Side-chain swaps in a minibinder against a Cytophaga hutchinsonii tRNA methyltransferase

The target is tRNA1(Val) (adenine(37)-N6)-methyltransferase from Cytophaga hutchinsonii.

Target sequence: MSNSWFQFKQFTVQQDKTAMKVCTDSCVFGATVPVTTSTYTILDIGTGTGLLALMLAQRSNADIDAVELNKDAAQQATDNFFNSPWNERLHVHTCSIQDYFKFTTKQYDLIVCNPPFFSASLKTGNTSKDMALHQSHLLIDELIQVVSFMLKQSGDAYLLISIYEEVNFFQAANRVGLNVKRFQEMYDNETKLIRYVLHLRKDTEHMDHETQNFIIRSADKQYTAQFVEVLRAFYLNL

Starting binder sequence: MEETEEERAERVAKLIADEVEQLAKRKGRPVEEFEATILDYVKVLGIIFDVSEKEILRRVKKRLER

Here is the predicted structure of the unmutated complex.
Amino acid sequence: MSNSWFQFKQFTVQQDKTAMKVCTDSCVFGATVPVTTSTYTILDIGTGTGLLALMLAQRSNADIDAVELNKDAAQQATDNFFNSPWNERLHVHTCSIQDYFKFTTKQYDLIVCNPPFFSASLKTGNTSKDMALHQSHLLIDELIQVVSFMLKQSGDAYLLISIYEEVNFFQAANRVGLNVKRFQEMYDNETKLIRYVLHLRKDTEHMDHETQNFIIRSADKQYTAQFVEVLRAFYLNL
Amino acid sequence: MEETEEERAERVAKLIADEVEQLAKRKGRPVEEFEATILDYVKVLGIIFDVSEKEILRRVKKRLER
Repeated sequence: MSNSWFQFKQFTVQQDKTAMKVCTDSCVFGATVPVTTSTYTILDIGTGTGLLALMLAQRSNADIDAVELNKDAAQQATDNFFNSPWNERLHVHTCSIQDYFKFTTKQYDLIVCNPPFFSASLKTGNTSKDMALHQSHLLIDELIQVVSFMLKQSGDAYLLISIYEEVNFFQAANRVGLNVKRFQEMYDNETKLIRYVLHLRKDTEHMDHETQNFIIRSADKQYTAQFVEVLRAFYLNL
Repeated sequence: MEETEEERAERVAKLIADEVEQLAKRKGRPVEEFEATILDYVKVLGIIFDVSEKEILRRVKKRLER
């Protein structure tokens, strides 16, 4: 993962222009987010290098809007989309998600987001502890409310989050009447829980699912059969 | 030129009112039960759209009256 690029079976992710690198948890997220034949429009919030959007383009026929505030990352996503087999269906918007929401009326069948760890983000700023906590809650509220407004009535949203932020995301969703359920518990190995995936919908239909336990590696540090099954279509040597 | 604050306030109030009406319909409850949700939307969208909370709330309440 230290290379300037990461090669998948059907596409390449150039990552030399940003600090963002292809990570295994992001790949699991992109491979396991539910997609159906009725998924026609997808929004990728904070696309970074475009990894999630590229993985979803491989798994669907949807038109995909990818929003990225950082200009270098957005340019990298643009280049990665241009060089992919699905360039015609992949669109980069270089702006904040708040600005995107202000200037579009589009709604989506599927919304995906791997947001930054809001508490970690705020720790790098020049803010007091109380201000940092206030800003992290506001950022989560902004994200959840934008998701609610931009989601079609029958649409699905999936968020890959820190395990420590789940309560804040549940609270934000509940405040606006958006239904939320834990979809996946992601483990680095059988004993190390690292991320949650949350499922959000406006209605309660299709939310009667069991939470998936996803284990990336076994005790011997080999990829699990589960990992190989879902990532075989992407990783070169699987 | 860009939208005036009054135009932004009206557009935001429409967004909130429409969303709350749909929420009320989905829950099978009257819009009056969602005052806390309205206030949360007003707070956050006021920040996003750079509009006074009072101006948004006044317009939302007007739109939800029958």

Every structure and effect described here is computed by a predictive model, not measured.

The first mutant carries D40→T in binder helix 2, where the aspartate rests against target R175 and hydrogen-bonds through its backbone to target Q145. Its affinity is estimated to be far higher than that of the starting design. Threonine keeps both contacts, and binder L15 now meets target F149. With so little change in contacts, the gain may come from removing a negative charge near the target's acidic D141 and E142. This mutant becomes the template, the best design so far, on which further swaps are made.

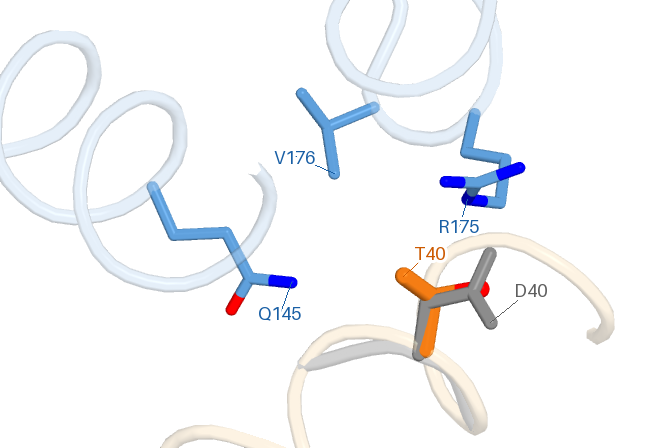
D40→T with target Q145, R175 and V176, showing the old side chain in gray, the new one in orange and target residues in blue. These views use one predicted model apiece and draw its polar contacts as dashes; the text goes by what most predictions agree on, which may be fewer bonds.

T40→F puts an aromatic ring in place of that threonine, beside target Q145 and R175. In terms of predicted binding, it is neither a gain nor a loss. The phenylalanine keeps the backbone hydrogen bond and also reaches target D141 and V176, but the wider coverage apparently adds little in this setting. The template keeps T40.

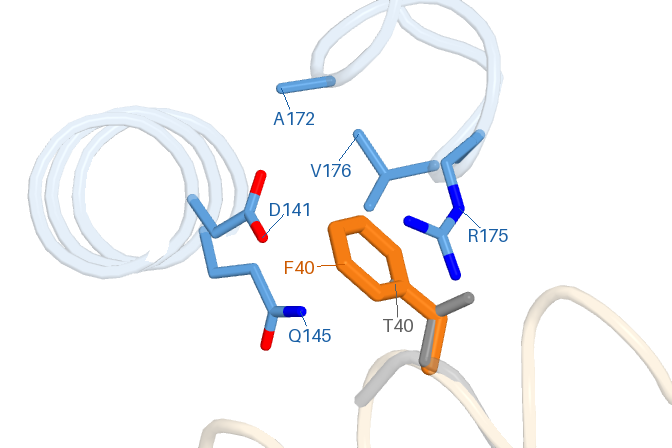
T40→F with target D141, Q145, A172, R175 and V176.

The next mutant combines Y41→F, I48→G and F49→V in helix 2. On the target, the tyrosine touches Q145, F149 and V176, the isoleucine Q98, K102 and E142, and the phenylalanine F101 and K102. The binder bearing these swaps is expected to stick far worse than the template, and it is dropped. The model cannot place it reliably, so its contacts are unknown. Lost nonpolar bulk and a helix-weakening glycine are plausible causes, though no single swap can be blamed.

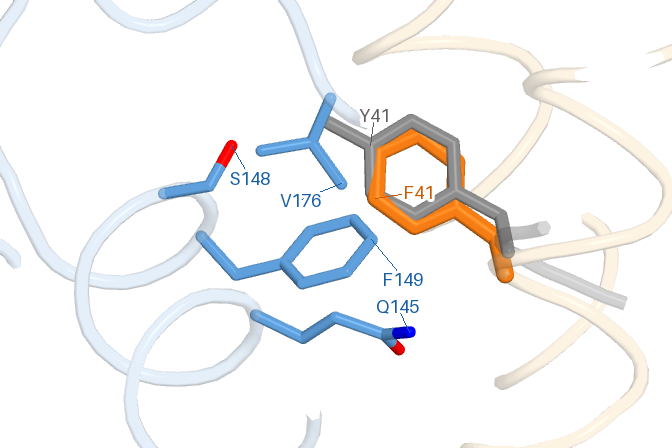
Y41→F with target Q145, S148, F149 and V176.

I48→D changes only the isoleucine lying against target Q98, K102 and E142. This swap is predicted to strongly disfavor binding, and again no dependable bound arrangement emerges. A carboxylate here would probably be costly to bury and be repelled by target E142, whereas isoleucine can lean on the nonpolar stems of the surrounding side chains. I48 stays.

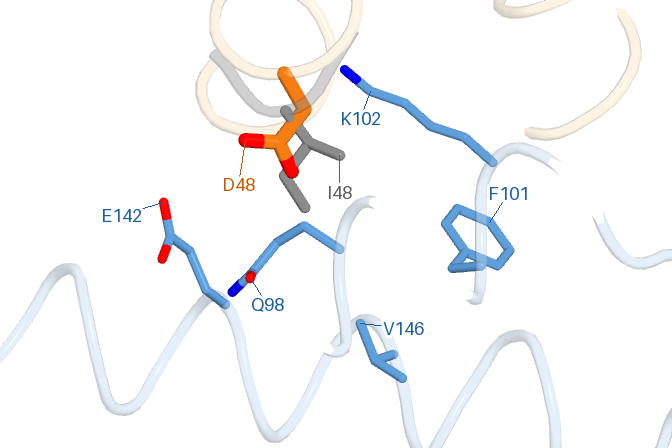
I48→D with target Q98, F101, K102, E142 and V146.

In helix 1, L15→M replaces a leucine that touches target F149. The model estimates that binding is essentially unchanged. Methionine contacts target F101 instead, while binder R11 loses its hydrogen bond to the backbone of target K102 and binder R26 sits near the like charge of target K202. One nonpolar contact seems to substitute for another, and the template keeps L15.

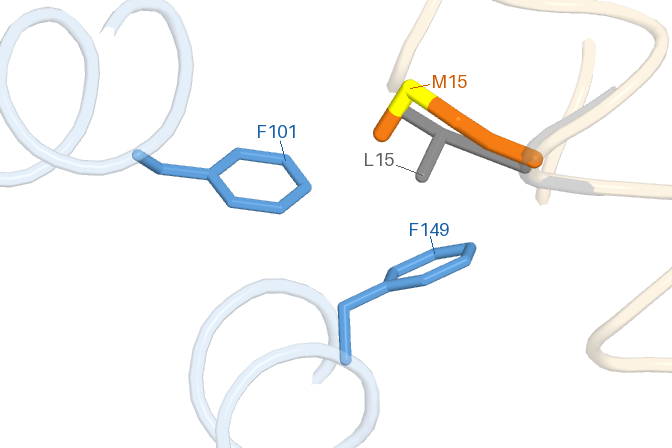
L15→M with target F101 and F149.

Another swap is made in helix 1, R26→Q. The arginine hydrogen-bonds to target Q153 and the backbone of target K202, and lies along K202 and D203. The computed outcome for binding is no appreciable change. Glutamine keeps only the D203 contact, and binder T40 loses its bond to target Q145. Meanwhile binder Q22 reaches target Q153 and binder K27 hydrogen-bonds to target N179, which may compensate. R26 is retained.

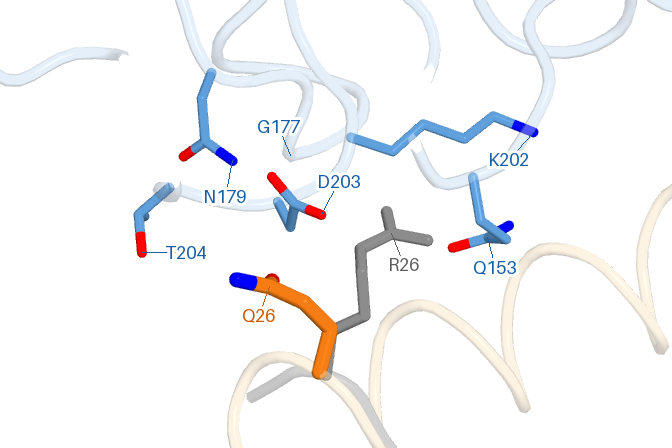
R26→Q with target Q153, G177, N179, K202, D203 and T204.

I48→W enlarges the side chain that sits among target Q98, K102 and E142. This mutant's affinity is estimated to be lower than the template's. Tryptophan adds contacts with target F101 and V146 and hydrogen bonds with target E142 and K102. However, binder R11 loses its bond to target K102, binder V44 leaves target E142, and binder L15 shifts from target F149 to F101. The large ring may fit only by disturbing its neighbors, and it is not kept.

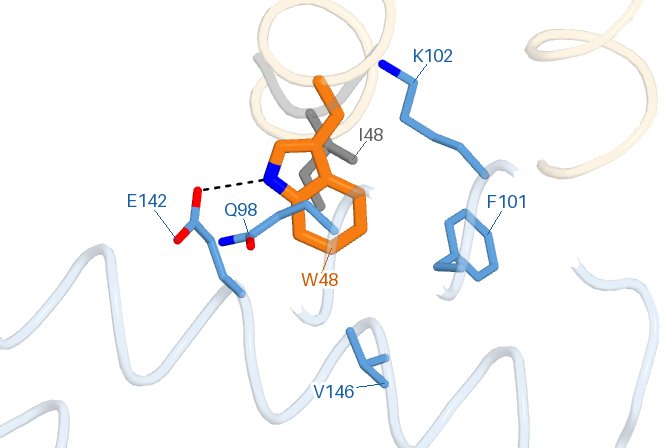
I48→W with target Q98, F101, K102, E142 and V146.

L23→M alters a helix 1 leucine resting on G177 in a target loop. For modelled binding, it is neither a step forward nor a step back. Methionine only grazes target V176 and G177. Binder Q22 and T40 gain contacts, while the hydrogen bonds from binder E19 to target S148 and from binder T37 to target R175 disappear. These shifts may offset each other, and L23 stays.

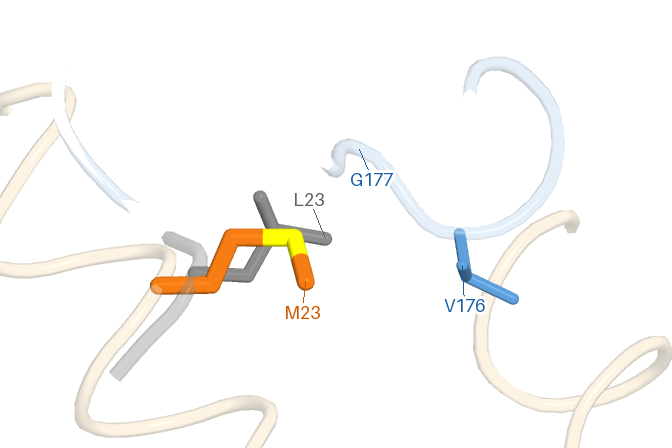
L23→M with target V176 and G177.

Y41→W replaces the helix 2 tyrosine that covers target Q145, F149 and V176. The binder bearing it is predicted to stick about as well as the template. Tryptophan covers the same residues, with scattered gains and losses elsewhere, so this patch seems to accept a larger ring without rewarding it. The template is unchanged.

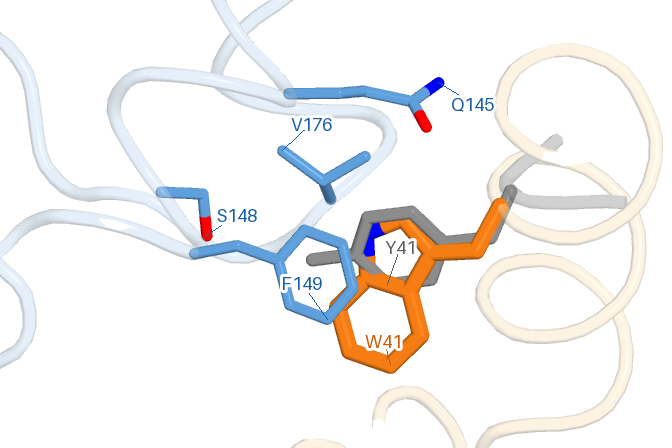
Y41→W with target Q145, S148, F149 and V176.

Y41→L removes the ring from the same spot over target Q145, F149 and V176. The swap has a roughly neutral influence on computed binding. Leucine reaches the same partners, although binder L15 leaves target F149 and binder T40 loses its bond to target Q145. Nonpolar coverage appears to matter more here than aromaticity. Y41 remains.

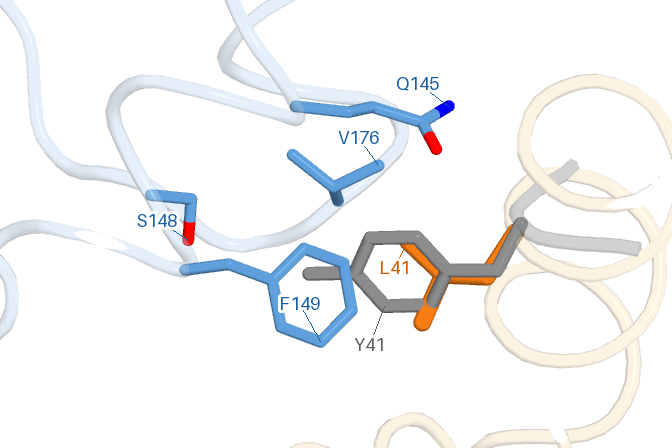
Y41→L with target Q145, S148, F149 and V176.

The next mutant combines E19→Q, T40→F and K61→R. In helix 1, E19 hydrogen-bonds to target S148, touches target F149 and forms a salt bridge with target K202. Binder T40 contacts target Q145 and R175, while K61 in helix 3 has no lasting contact with the target. The model estimates that the swaps together boost binding. Binder Q19 gives up the salt bridge but bonds to both the side chain and the backbone of target S148. Binder F40 spreads over target D141, Q145, A172, R175 and V176, and R61 stays out of the interface. Since T40→F alone is neutral, Q19 is a likely contributor, but this mutant cannot separate the effects. It becomes the template, with all three swaps.

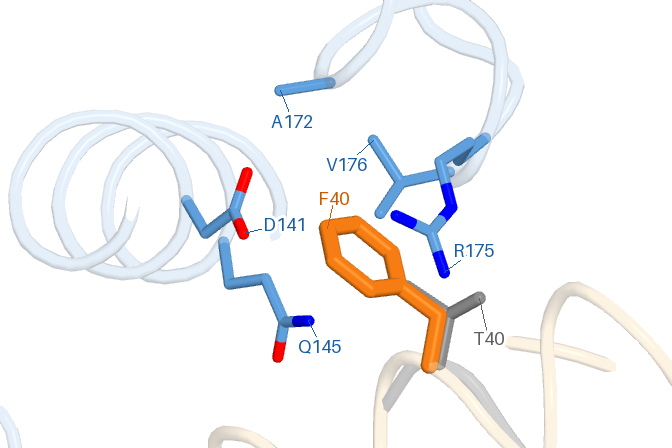
T40→F in the combined mutant, with target D141, Q145, A172, R175 and V176.

A swap is made at the ring spanning target D141, Q145, A172, R175 and V176: F40→L. The predicted outcome for binding is a decline. Leucine touches only target R175 and lacks the backbone bond to target Q145, and binder Y41 loses a hydrogen bond that it makes to target S148 in the template. Leucine's shape probably suits this surface poorly; size alone is an unlikely explanation, given that threonine matches phenylalanine in the earlier template. F40 stays.

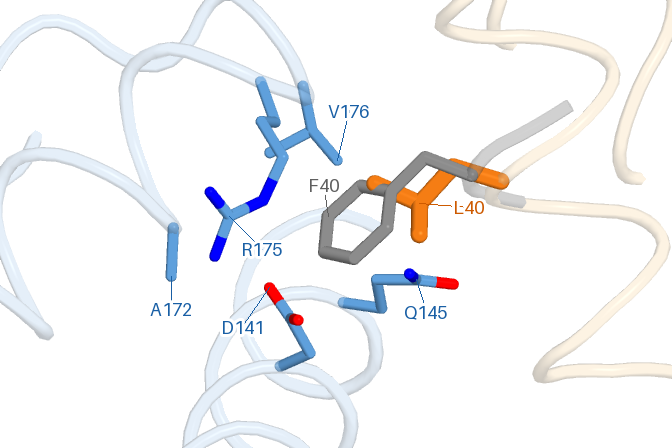
F40→L with target D141, Q145, A172, R175 and V176.

Q19→E restores glutamate where the glutamine bonds to target S148 and touches target F149. The mutant's affinity is estimated to be lower than the template's. The salt bridge to target K202 returns, but the bond to the S148 backbone goes. A likely reason is that an amide can donate a hydrogen bond to a backbone carbonyl, which a carboxylate cannot. This reversal isolates Q19 as a contributor to the combined mutant's gain, and Q19 is kept.

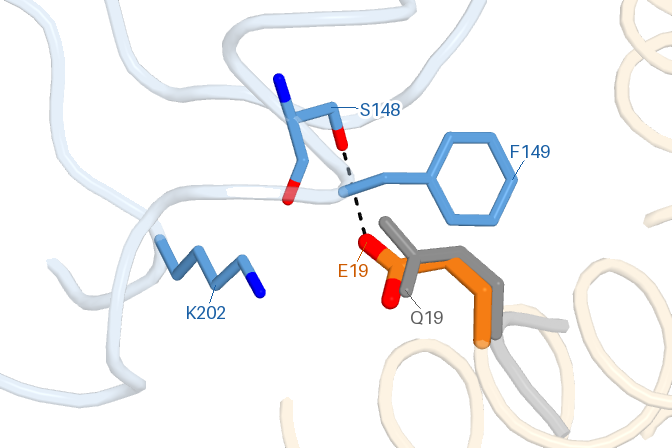
Q19→E with target S148, F149 and K202.

L15→K, T37→F and Y41→W are made together. On the target, the leucine touches F149, the helix 2 threonine bonds to the R175 backbone, and the tyrosine covers Q145, F149 and V176 while bonding to S148. The resulting binder is expected to stick far worse than the template. Its K15 and F37 only brush the target, W41 makes contact without the hydrogen bond, and Q19 loses a bond to target S148. Lost hydrogen bonds and a charge beside target F101 and F149 may both hurt, but the blame cannot be divided. None of the swaps is kept.

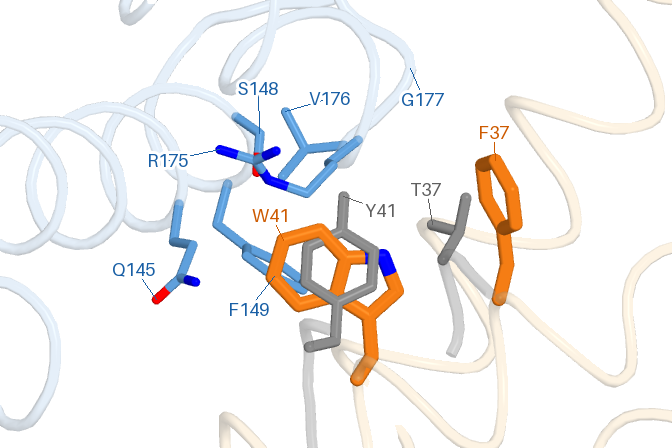
Y41→W and T37→F with target Q145, S148, F149, R175, V176 and G177.

L23→T puts a smaller, polar residue in place of the leucine on target G177. Its influence on binding is predicted to be about neutral. Threonine makes only glancing contact with target V176 and G177, while binder K27 settles on G177 and binder R26 on target D203. Together with the methionine result, this suggests a tolerant position. The template keeps L23.

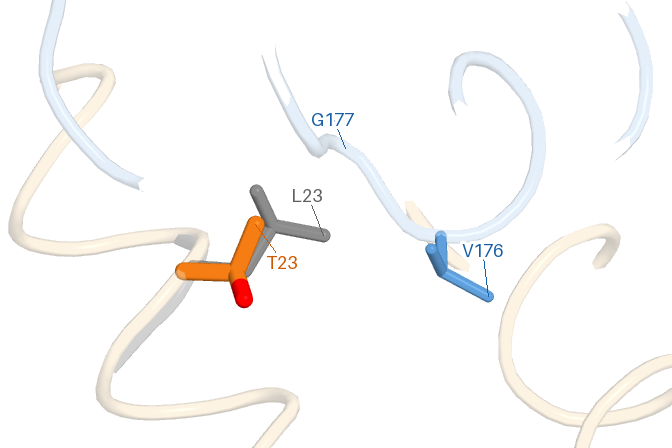
L23→T with target V176 and G177.

I48→V trims one carbon from the side chain against target Q98, K102 and E142. The model estimates that this leaves binding about the same. Valine keeps those partners and adds a hydrogen bond from its backbone to target K102. A compact, branched, nonpolar residue seems sufficient here, and I48 stays.

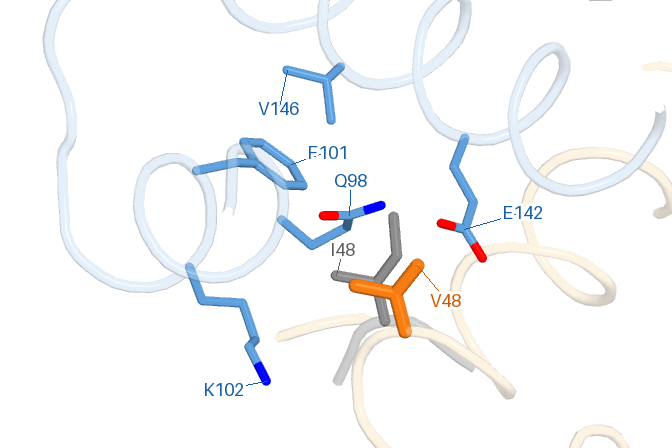
I48→V with target Q98, F101, K102, E142 and V146.

A hydroxyl is added to the ring lying over target D141, Q145, A172, R175 and V176: F40→Y. The computed outcome for binding is a slight improvement. Tyrosine loses the A172 contact, keeps the others and hydrogen-bonds to target D141, which plausibly explains the small gain. This mutant becomes the template.

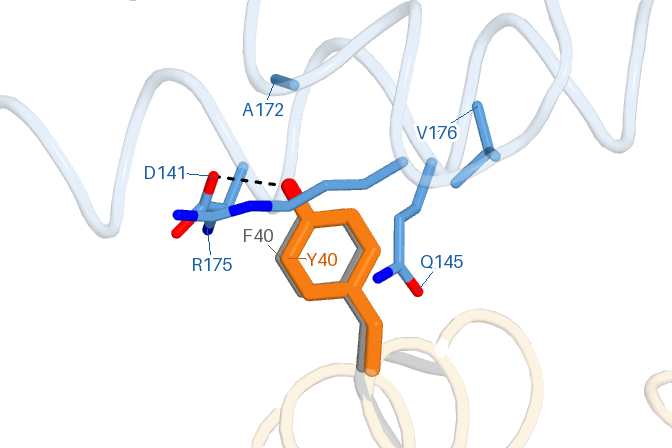
F40→Y with target D141, Q145, A172, R175 and V176.

Q19→E is now made alongside Y40, again replacing the amide that bonds to target S148 and touches target F149. This mutant's affinity is estimated to be far lower than the template's. Glutamate regains the salt bridge to target K202 but loses the bond to the S148 backbone, and this time binder Y41 also loses its bond to S148. That extra loss may explain the larger drop. Q19 stays.

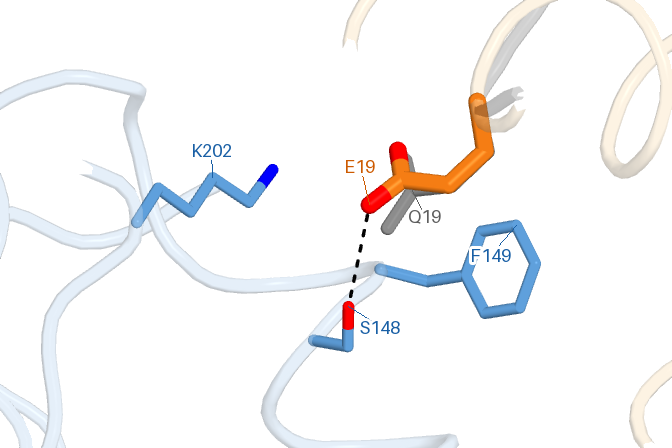
Q19→E in the Y40 template, with target S148, F149 and K202.

The best design overall carries E19→Q, D40→Y and K61→R relative to the start. It is predicted to bind far better than the starting design, and its interface is modelled with confidence.

Final binder sequence: MEETEEERAERVAKLIADQVEQLAKRKGRPVEEFEATILYYVKVLGIIFDVSEKEILRRVRKRLER

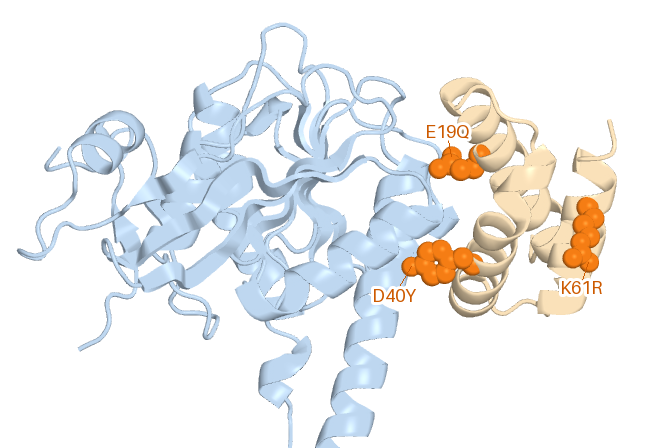
The whole final complex, with the target in pale blue, the binder in pale orange and the side chains that differ from the start as orange spheres.

The predictions favor a binder whose helix 2 lays largely nonpolar side chains across the target's helices, while helix 1 adds hydrogen bonds. At binder position 19 they favor glutamine bonded to target S148 over glutamate paired with target K202. At position 40, threonine and phenylalanine both serve, and tyrosine does slightly better than phenylalanine, probably by bonding to target D141. Position 48 calls for a compact nonpolar residue, isoleucine or valine, against target Q98, K102 and E142.

Binder position 41 covers target Q145, F149 and V176. Tryptophan and leucine match tyrosine there alongside E19 and T40, but neither is tested alone once Y41 bonds to target S148. Binder R11, T37, V44, L45, I47 and F49 complete the interface, though none is probed individually. Methionine at 15, methionine or threonine at 23 and glutamine at 26 make little difference, and nothing shows that R61 helps.

For predicted binding, the things to avoid are acidic residues at binder positions 19, 40 and 48, leucine at 40 and tryptophan at 48. The combination of Y41→F, I48→G and F49→V is also disfavored, as is that of L15→K, T37→F and Y41→W.